# Mutating a nanobody against a DUF6894 domain-containing protein

The target is a DUF6894 domain-containing protein from Devosia oryzisoli.

Target sequence: MHCAAGTGKHAKMPTFYFSIHQADGSISDDLIGSDFGSAQQARDQATQALSEMAMDIRPERGVTRIEIRVRDATGREIARRSAQFDAEDFEVE

Starting nanobody, numbered sequentially rather than by an antibody scheme: QVQLVETGGGLVQPGGSLRLSCTASGFISSIFLLTWYRQAPGKQRELVAVIWSSSGSTNYTDSVRGRFTISRDNTKNMVYLQMNSLKPEDTAVYYCNVNFSSSWGQGTQVTVSS

Predicted starting complex, target first:
Amino acid sequence: MHCAAGTGKHAKMPTFYFSIHQADGSISDDLIGSDFGSAQQARDQATQALSEMAMDIRPERGVTRIEIRVRDATGREIARRSAQFDAEDFEVE
Amino acid sequence: QVQLVETGGGLVQPGGSLRLSCTASGFISSIFLLTWYRQAPGKQRELVAVIWSSSGSTNYTDSVRGRFTISRDNTKNMVYLQMNSLKPEDTAVYYCNVNFSSSWGQGTQVTVSS
Repeated sequence: MHCAAGTGKHAKMPTFYFSIHQADGSISDDLIGSDFGSAQQARDQATQALSEMAMDIRPERGVTRIEIRVRDATGREIARRSAQFDAEDFEVE
Repeated sequence: QVQLVETGGGLVQPGGSLRLSCTASGFISSIFLLTWYRQAPGKQRELVAVIWSSSGSTNYTDSVRGRFTISRDNTKNMVYLQMNSLKPEDTAVYYCNVNFSSSWGQGTQVTVSS
């Protein structure tokens, strides 16, 4: 942990905001943000969250897409993680 | 489908404390994010606190920072909100949520009044 260790729990760590685009097309915006020790830690969290979302997808016929976007405190997008599932059934005679 | 049950609300005097609990059950393979929201009469539901399950990273809306603490039981699908130094402005129905899902429980009423 790089933030001012040994001083307060609220030492200045950068804040990152996550936008979650669900499989049903809904979007959840993170208006509070979360503090991480670095941009890379926030990117890693997005990767892990996307992987966990993907495990809960039950793909049916068609295309299913999920995505997480990470922004820094200036609003700049610093990462995007996505997964897409394609499912098609064919007739059996 | 996830089922959410909030408990621990009640009537408390200003300056008092309450601890809310949330149990998640039903189908959900992984929980990566746990949150608390609240909704006061006539207002929109607002995000109050978040905790990321793997990193343990937390954050709070400014009006509760330093007074509320979100926590998770790592061995169960449970999340808590410890609320200290309660103010009348904290009066609301409190809801938990997992993974920013569209599934909501009934909530638990918190009333701060003398």

All structures and effects on binding here are computed predictions, not measured results.

## Candidate 1: Phe100→Tyr

Phe100 sits in the nanobody's CDR3, with unknown contacts because the starting design cannot be placed reliably on the target. Should Phe100→Tyr be adopted, the target is predicted to be held about equally tightly, so the starting design stays. Tyr100 lies against target Ile20 and Ser28, and its backbone hydrogen-bonds to target Gln22, without evident benefit.

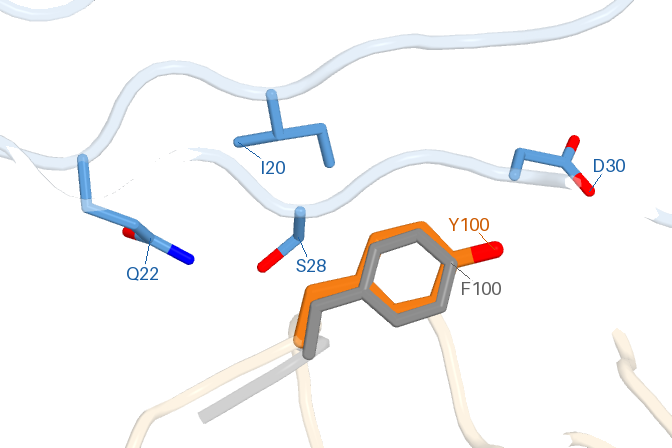
Phe100→Tyr, with the old side chain gray, the new one orange, and target Ile20, Gln22, Ser28 and Asp30 blue. In every panel, a dashed line is a polar contact in that particular model; the text goes by what most predictions agree on, which may be fewer bonds.

## Candidate 2: Phe27→Asp

This mutation replaces a CDR1 aromatic ring, whose partners are also unknown, with a negative charge. The variant is expected to show binding on par with the start, and is set aside. Asp27 only grazes target Asp56, an unpromising partner for another acid.

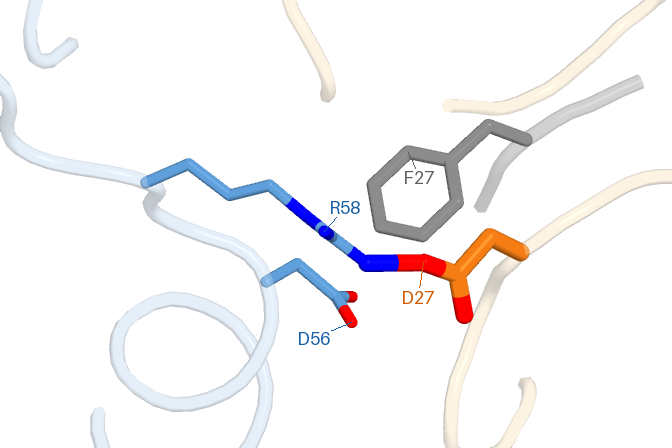
Phe27→Asp beside target Asp56 and Arg58.

## Candidate 3: Ser55→Thr

Ser55 in CDR2, likewise without assignable contacts, gains a methyl group. For Ser55→Thr, predicted binding is steady, and serine stays. Thr55 brushes target Phe36 and Gln45, probably too lightly to matter.

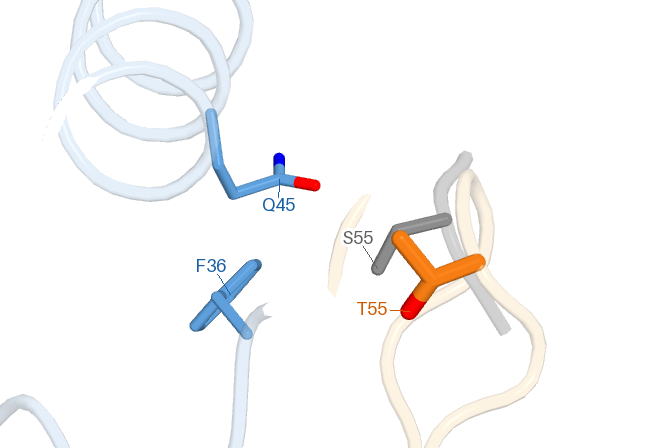
Ser55→Thr with target Phe36 and Gln45.

## Candidate 4: Thr58→Ser

Thr58, another CDR2 residue of the unplaced starting design, loses a methyl group. For this variant, modelled binding improves, making it the best design so far. The nanobody now has a defined position, yet Ser58 makes no consistent contact with the target, so its contacts do not explain the gain.

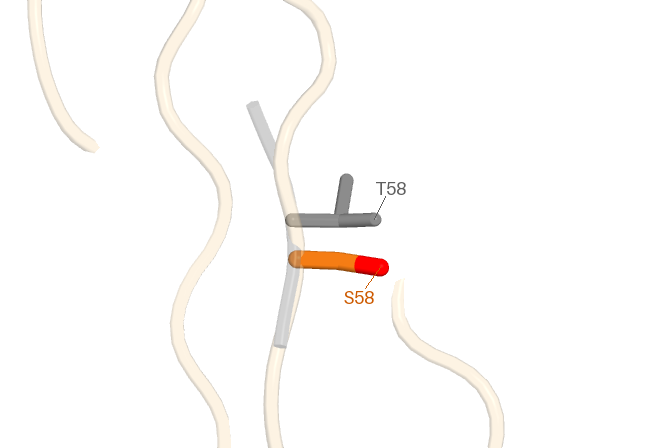
Thr58→Ser, with no target residue near enough to draw.

## Candidate 5: Trp52→Leu/Asn59→Phe

In CDR2, Trp52 rests against target Phe18, Ser34, Phe36 and Gln45 and hydrogen-bonds to that serine. Asn59 hydrogen-bonds to the backbone of target Ile32 and Gly33 and lies against both. Should both mutations be adopted, the target is expected to be held far more weakly, so neither is kept.

The variant has no reliable placement. Leucine lacks tryptophan's broad ring and NH donor, and phenylalanine cannot reproduce asparagine's hydrogen bonds. Either loss could be responsible.

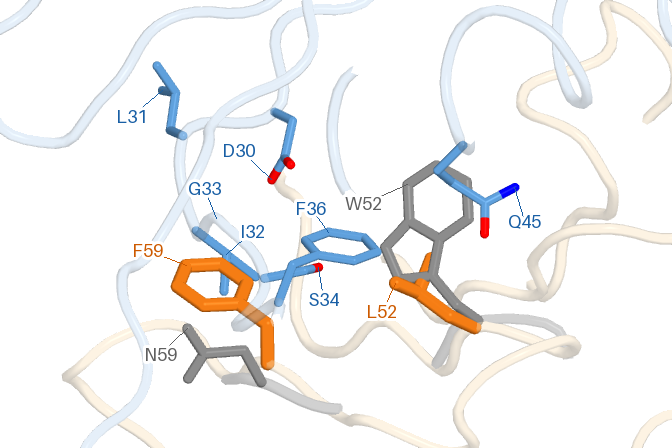
Trp52→Leu/Asn59→Phe laid onto the earlier design's pose, with target residues including Ile32, Gly33, Ser34, Phe36 and Gln45.

## Candidate 6: Phe32→Met

Phe32 in CDR1 sits against Ala49, Glu52 and Met53 on a target helix. The Phe32→Met variant is predicted to bind more weakly than the best design so far, and is dropped. Its position on the target becomes uncertain, perhaps because flexible methionine braces the helix less well than a rigid ring.

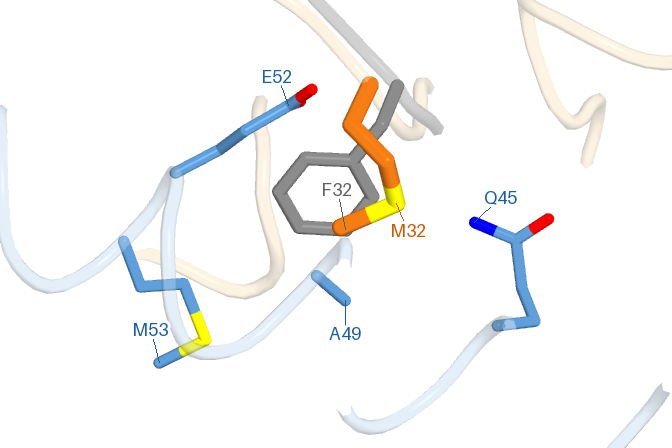
Phe32→Met with target Gln45, Ala49, Glu52 and Met53.

## Candidate 7: Ile28→Thr/Phe100→Tyr

Ile28 in CDR1 has no lasting target contact. Phe100 touches target Ile20, Ser28 and Asp30, with a backbone hydrogen bond to target Gln22. For this pair, predicted binding is higher, and both mutations are carried forward.

Thr28 hydrogen-bonds to the backbone of target Met55 and, through both side chain and backbone, to target Asp56. Tyr100 keeps the Gln22 bond and meets target Ile20 and Met53. Nanobody Ser29 and Ser30 also gain contact with target Glu52. A better anchored CDR1 and a repositioned ring at 100 could each help, but this candidate cannot separate them.

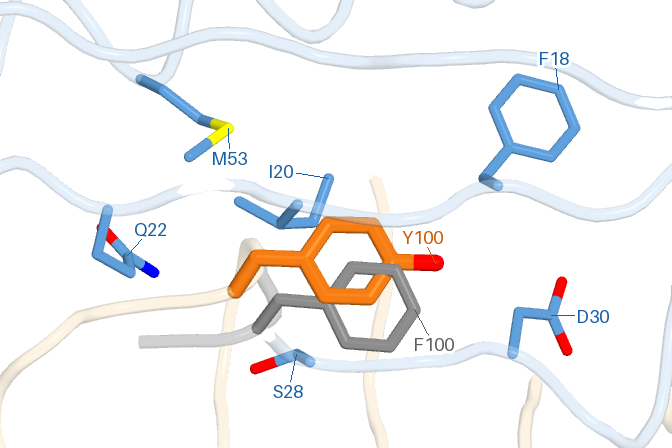
Phe100→Tyr among target Phe18, Ile20, Gln22, Ser28, Asp30 and Met53.

## Candidate 8: Leu34→Tyr

Leu34 in CDR1 makes no consistent contact with the target. For the Leu34→Tyr variant, computed binding persists about unchanged, so leucine stays. Tyr34 finds no partner either, and a contact between framework Thr61 and target Ile32 disappears at little apparent cost.

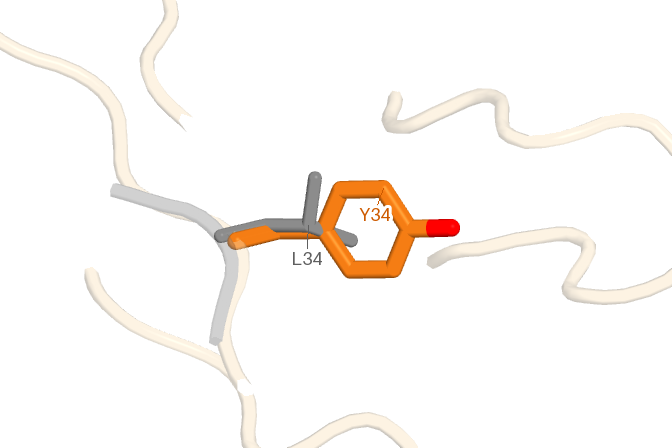
Leu34→Tyr, with no target residue within drawing range.

## Candidate 9: Ser53→Lys

Ser53 follows Trp52 in CDR2 but does not itself engage the target. Should lysine replace it, the target is predicted to be held more weakly, so the mutation is discarded.

Lys53 makes no stable contact. Nanobody Val50 gains one with target Ile32, but Thr28 loses a hydrogen bond to target Asp56, and Ser29 and Ser30 lose contacts with target Glu52. The cost may therefore be indirect, through a loosened CDR1.

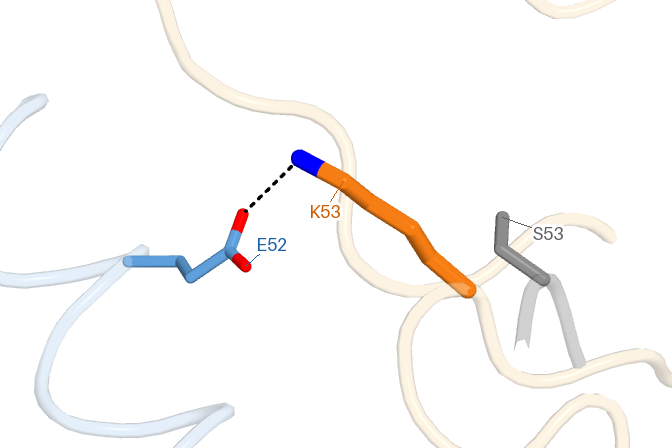
Ser53→Lys near target Glu52.

## Candidate 10: Phe32→Met/Ser57→Ala

Nanobody Phe32 leans on target Ala49, Glu52 and Met53, while Ser57 in CDR2 has no regular partner. This variant is predicted to show far weaker binding than the best design so far, and is not kept.

Met32 retains the same neighbors, Ala57 reaches target Phe36, and nanobody Ser29 reaches target Met55, while Trp52 loses its packing against target Ser34. These modest shifts do not readily explain so large a drop.

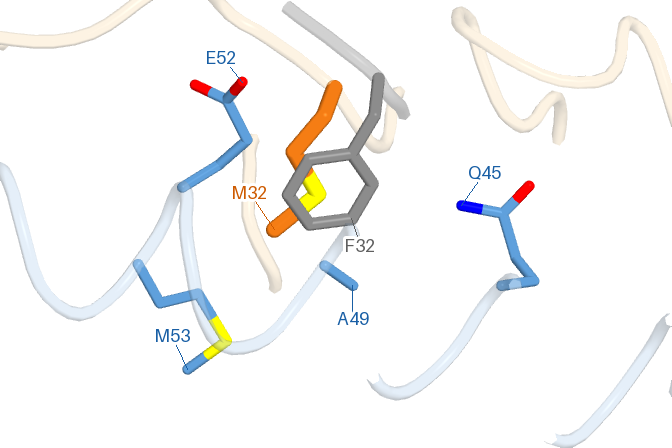
Phe32→Met alongside target Gln45, Ala49, Glu52 and Met53.

## Candidate 11: Phe32→Met/Leu34→Tyr

Both mutations fall in CDR1, where Phe32 touches target Ala49, Glu52 and Met53 and Leu34 has no steady partner. For this pair, expected binding is lower, and neither is retained.

Met32 now meets target Gln48 and Glu52, giving up the hydrophobic partners, while Tyr34 stays unengaged. Methionine is the likelier cause, since Leu34→Tyr alone is about neutral.

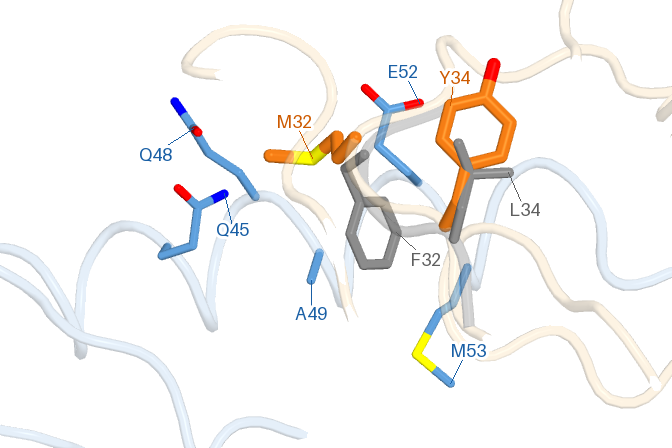
Phe32→Met/Leu34→Tyr with target Gln45, Gln48, Ala49, Glu52 and Met53.

## Candidate 12: Trp52→His

Nanobody Trp52 spans target Phe18, Ser34, Phe36 and Gln45, with its hydrogen bond to Ser34. For the Trp52→His variant, modelled binding deteriorates sharply, so tryptophan stays.

No dependable binding position emerges. Histidine is also aromatic and can hydrogen-bond, which suggests that this patch needs the size and hydrophobic surface of the indole.

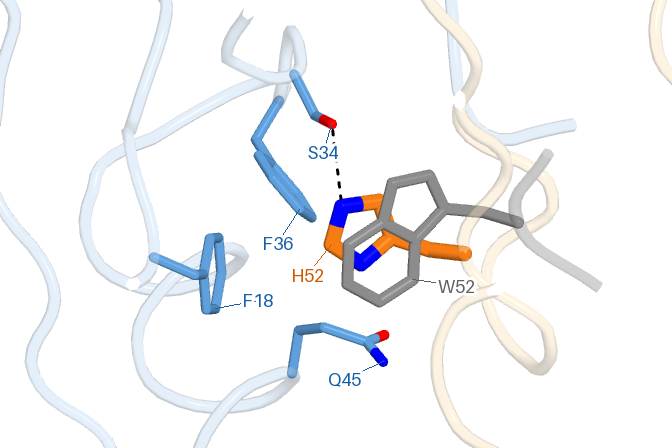
Trp52→His with target Phe18, Ser34, Phe36 and Gln45.

## Candidate 13: Ser58→Thr

Nanobody Ser58, still without a stable target contact, reverts to threonine. Should this be adopted, the target is expected to be held about as tightly, and Ser58 remains.

Thr58 is equally unengaged, though Thr28 loses a hydrogen bond to target Asp56. Serine's earlier advantage apparently depends on the surrounding sequence.

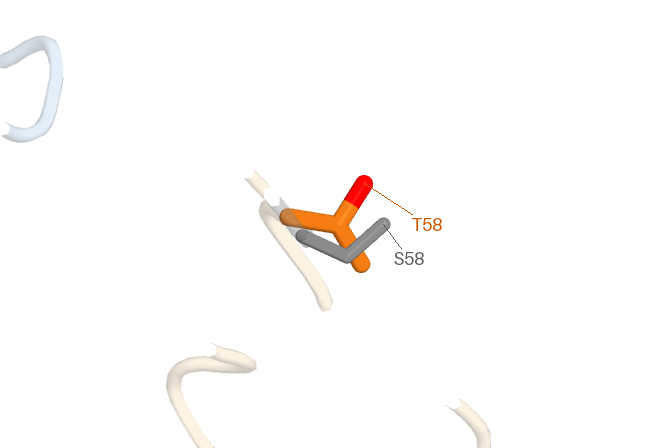
Ser58→Thr, with no target residue close enough to show.

## Candidate 14: Asn99→Gly

Asn99 in CDR3 only skims target Glu52 and Met53. The Asn99→Gly variant is expected to bind far more weakly than the best design so far, and is dropped.

The nanobody can no longer be placed with confidence. Such light contacts hardly explain this, but glycine's flexibility may unsettle the loop that presents Tyr100.

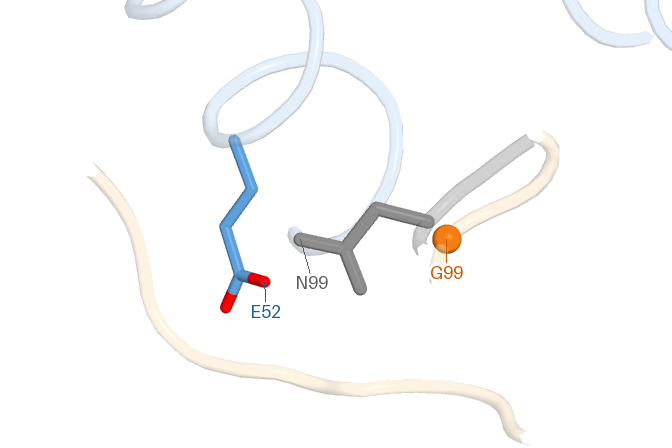
Asn99→Gly beside target Glu52.

## Candidate 15: Phe32→Ile

Nanobody Phe32, against target Ala49, Glu52 and Met53, becomes a smaller, branched hydrophobe. For Phe32→Ile, predicted binding is much higher, and this becomes the best design so far.

The isoleucine fits against target Gln48, Ala49 and Glu52. Nanobody Ser29 trades packing against target Glu52 for a hydrogen bond to it and reaches target Met55, while Asn99 settles against Glu52. Thr28 and Ser29 each lose a hydrogen bond to target Asp56. Compact, beta-branched isoleucine plausibly seats the helix more closely than phenylalanine, without methionine's flexibility.

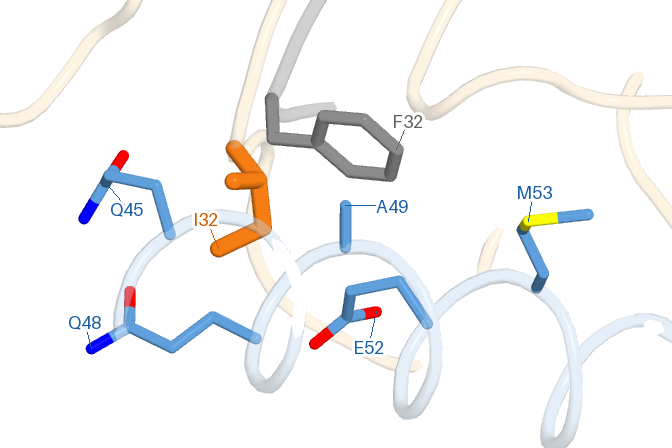
Phe32→Ile with target Gln45, Gln48, Ala49, Glu52 and Met53.

## Candidate 16: Ser55→Asp

Ser55 in CDR2 makes glancing contact with target Phe36. For the Ser55→Asp variant, computed binding deteriorates greatly, so serine stays.

Asp55 finds no steady partner, and nanobody Ser57 loses its hydrogen bond to the backbone of target Asp35. Ser29 loses its Glu52 bond and Met55 contact on the target, although Thr28 regains hydrogen bonds to target Met55 and Asp56. Since threonine is tolerated in the starting design, the problem may be a negative charge near target Phe36 and Asp35.

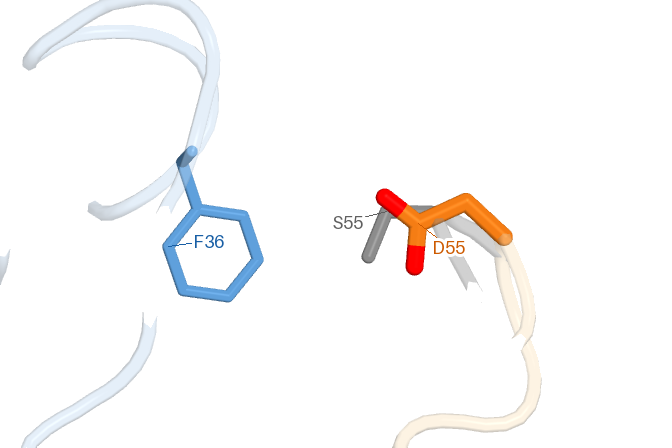
Ser55→Asp near target Phe36.

## Candidate 17: Tyr100→Phe

Nanobody Tyr100 now nestles among target Ile20, Ala49, Met53 and Ile68, with its backbone bonded to target Gln22. Should it lose its hydroxyl, the target is predicted to be held far more weakly, so tyrosine is kept.

The variant has no trustworthy placement. No hydrogen bond from the hydroxyl is seen, so the contacts leave this unexplained. It may help orient the ring in this design, even though the two residues perform alike in the starting one.

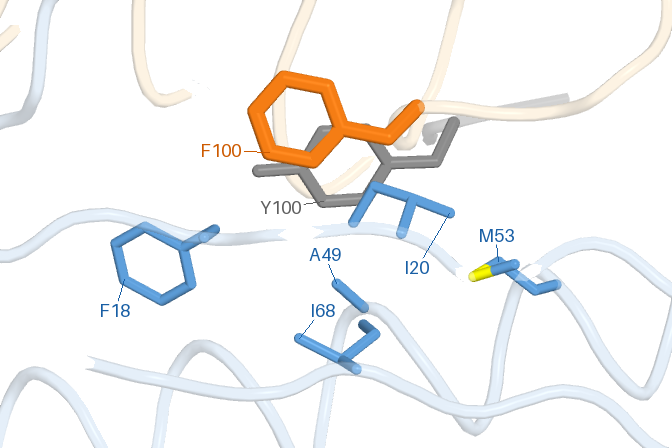
Tyr100→Phe laid onto the earlier design's pose, with target Phe18, Ile20, Ala49, Met53 and Ile68.

## What this target wants from a binder

The best design overall is candidate 15, carrying Ile28→Thr/Phe32→Ile/Thr58→Ser/Phe100→Tyr. It is predicted to bind far better than the start, with a confidently modelled interface.

Final sequence: QVQLVETGGGLVQPGGSLRLSCTASGFTSSIILLTWYRQAPGKQRELVAVIWSSSGSSNYTDSVRGRFTISRDNTKNMVYLQMNSLKPEDTAVYYCNVNYSSSWGQGTQVTVSS

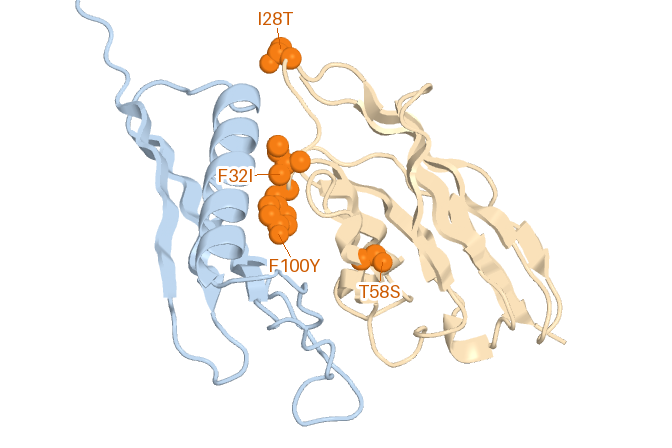
The final complex, with the target pale blue, the nanobody pale orange, and side chains that differ from the start as orange spheres.

The predictions favor three hydrophobic anchors on the nanobody: tryptophan at 52 against target Phe18 and Phe36, compact isoleucine at 32 against the helix around target Ala49, and tyrosine at 100 among target Ile20, Met53 and Ile68. Small polar side chains surround them, with Ser29 bonding to target Glu52, and Ser57 and Asn59 to the backbone of the target's 32–35 loop. Framework Leu47 and Thr61 cover target Ile32, and Val2 meets target Asp56.

The predictions disfavor smaller residues at nanobody position 52, methionine at 32, glycine in place of Asn99, lysine at 53, aspartate at 55 and, in the final design, phenylalanine at 100. Positions 53, 55 and 99 show that a residue with little direct contact is not necessarily free to change.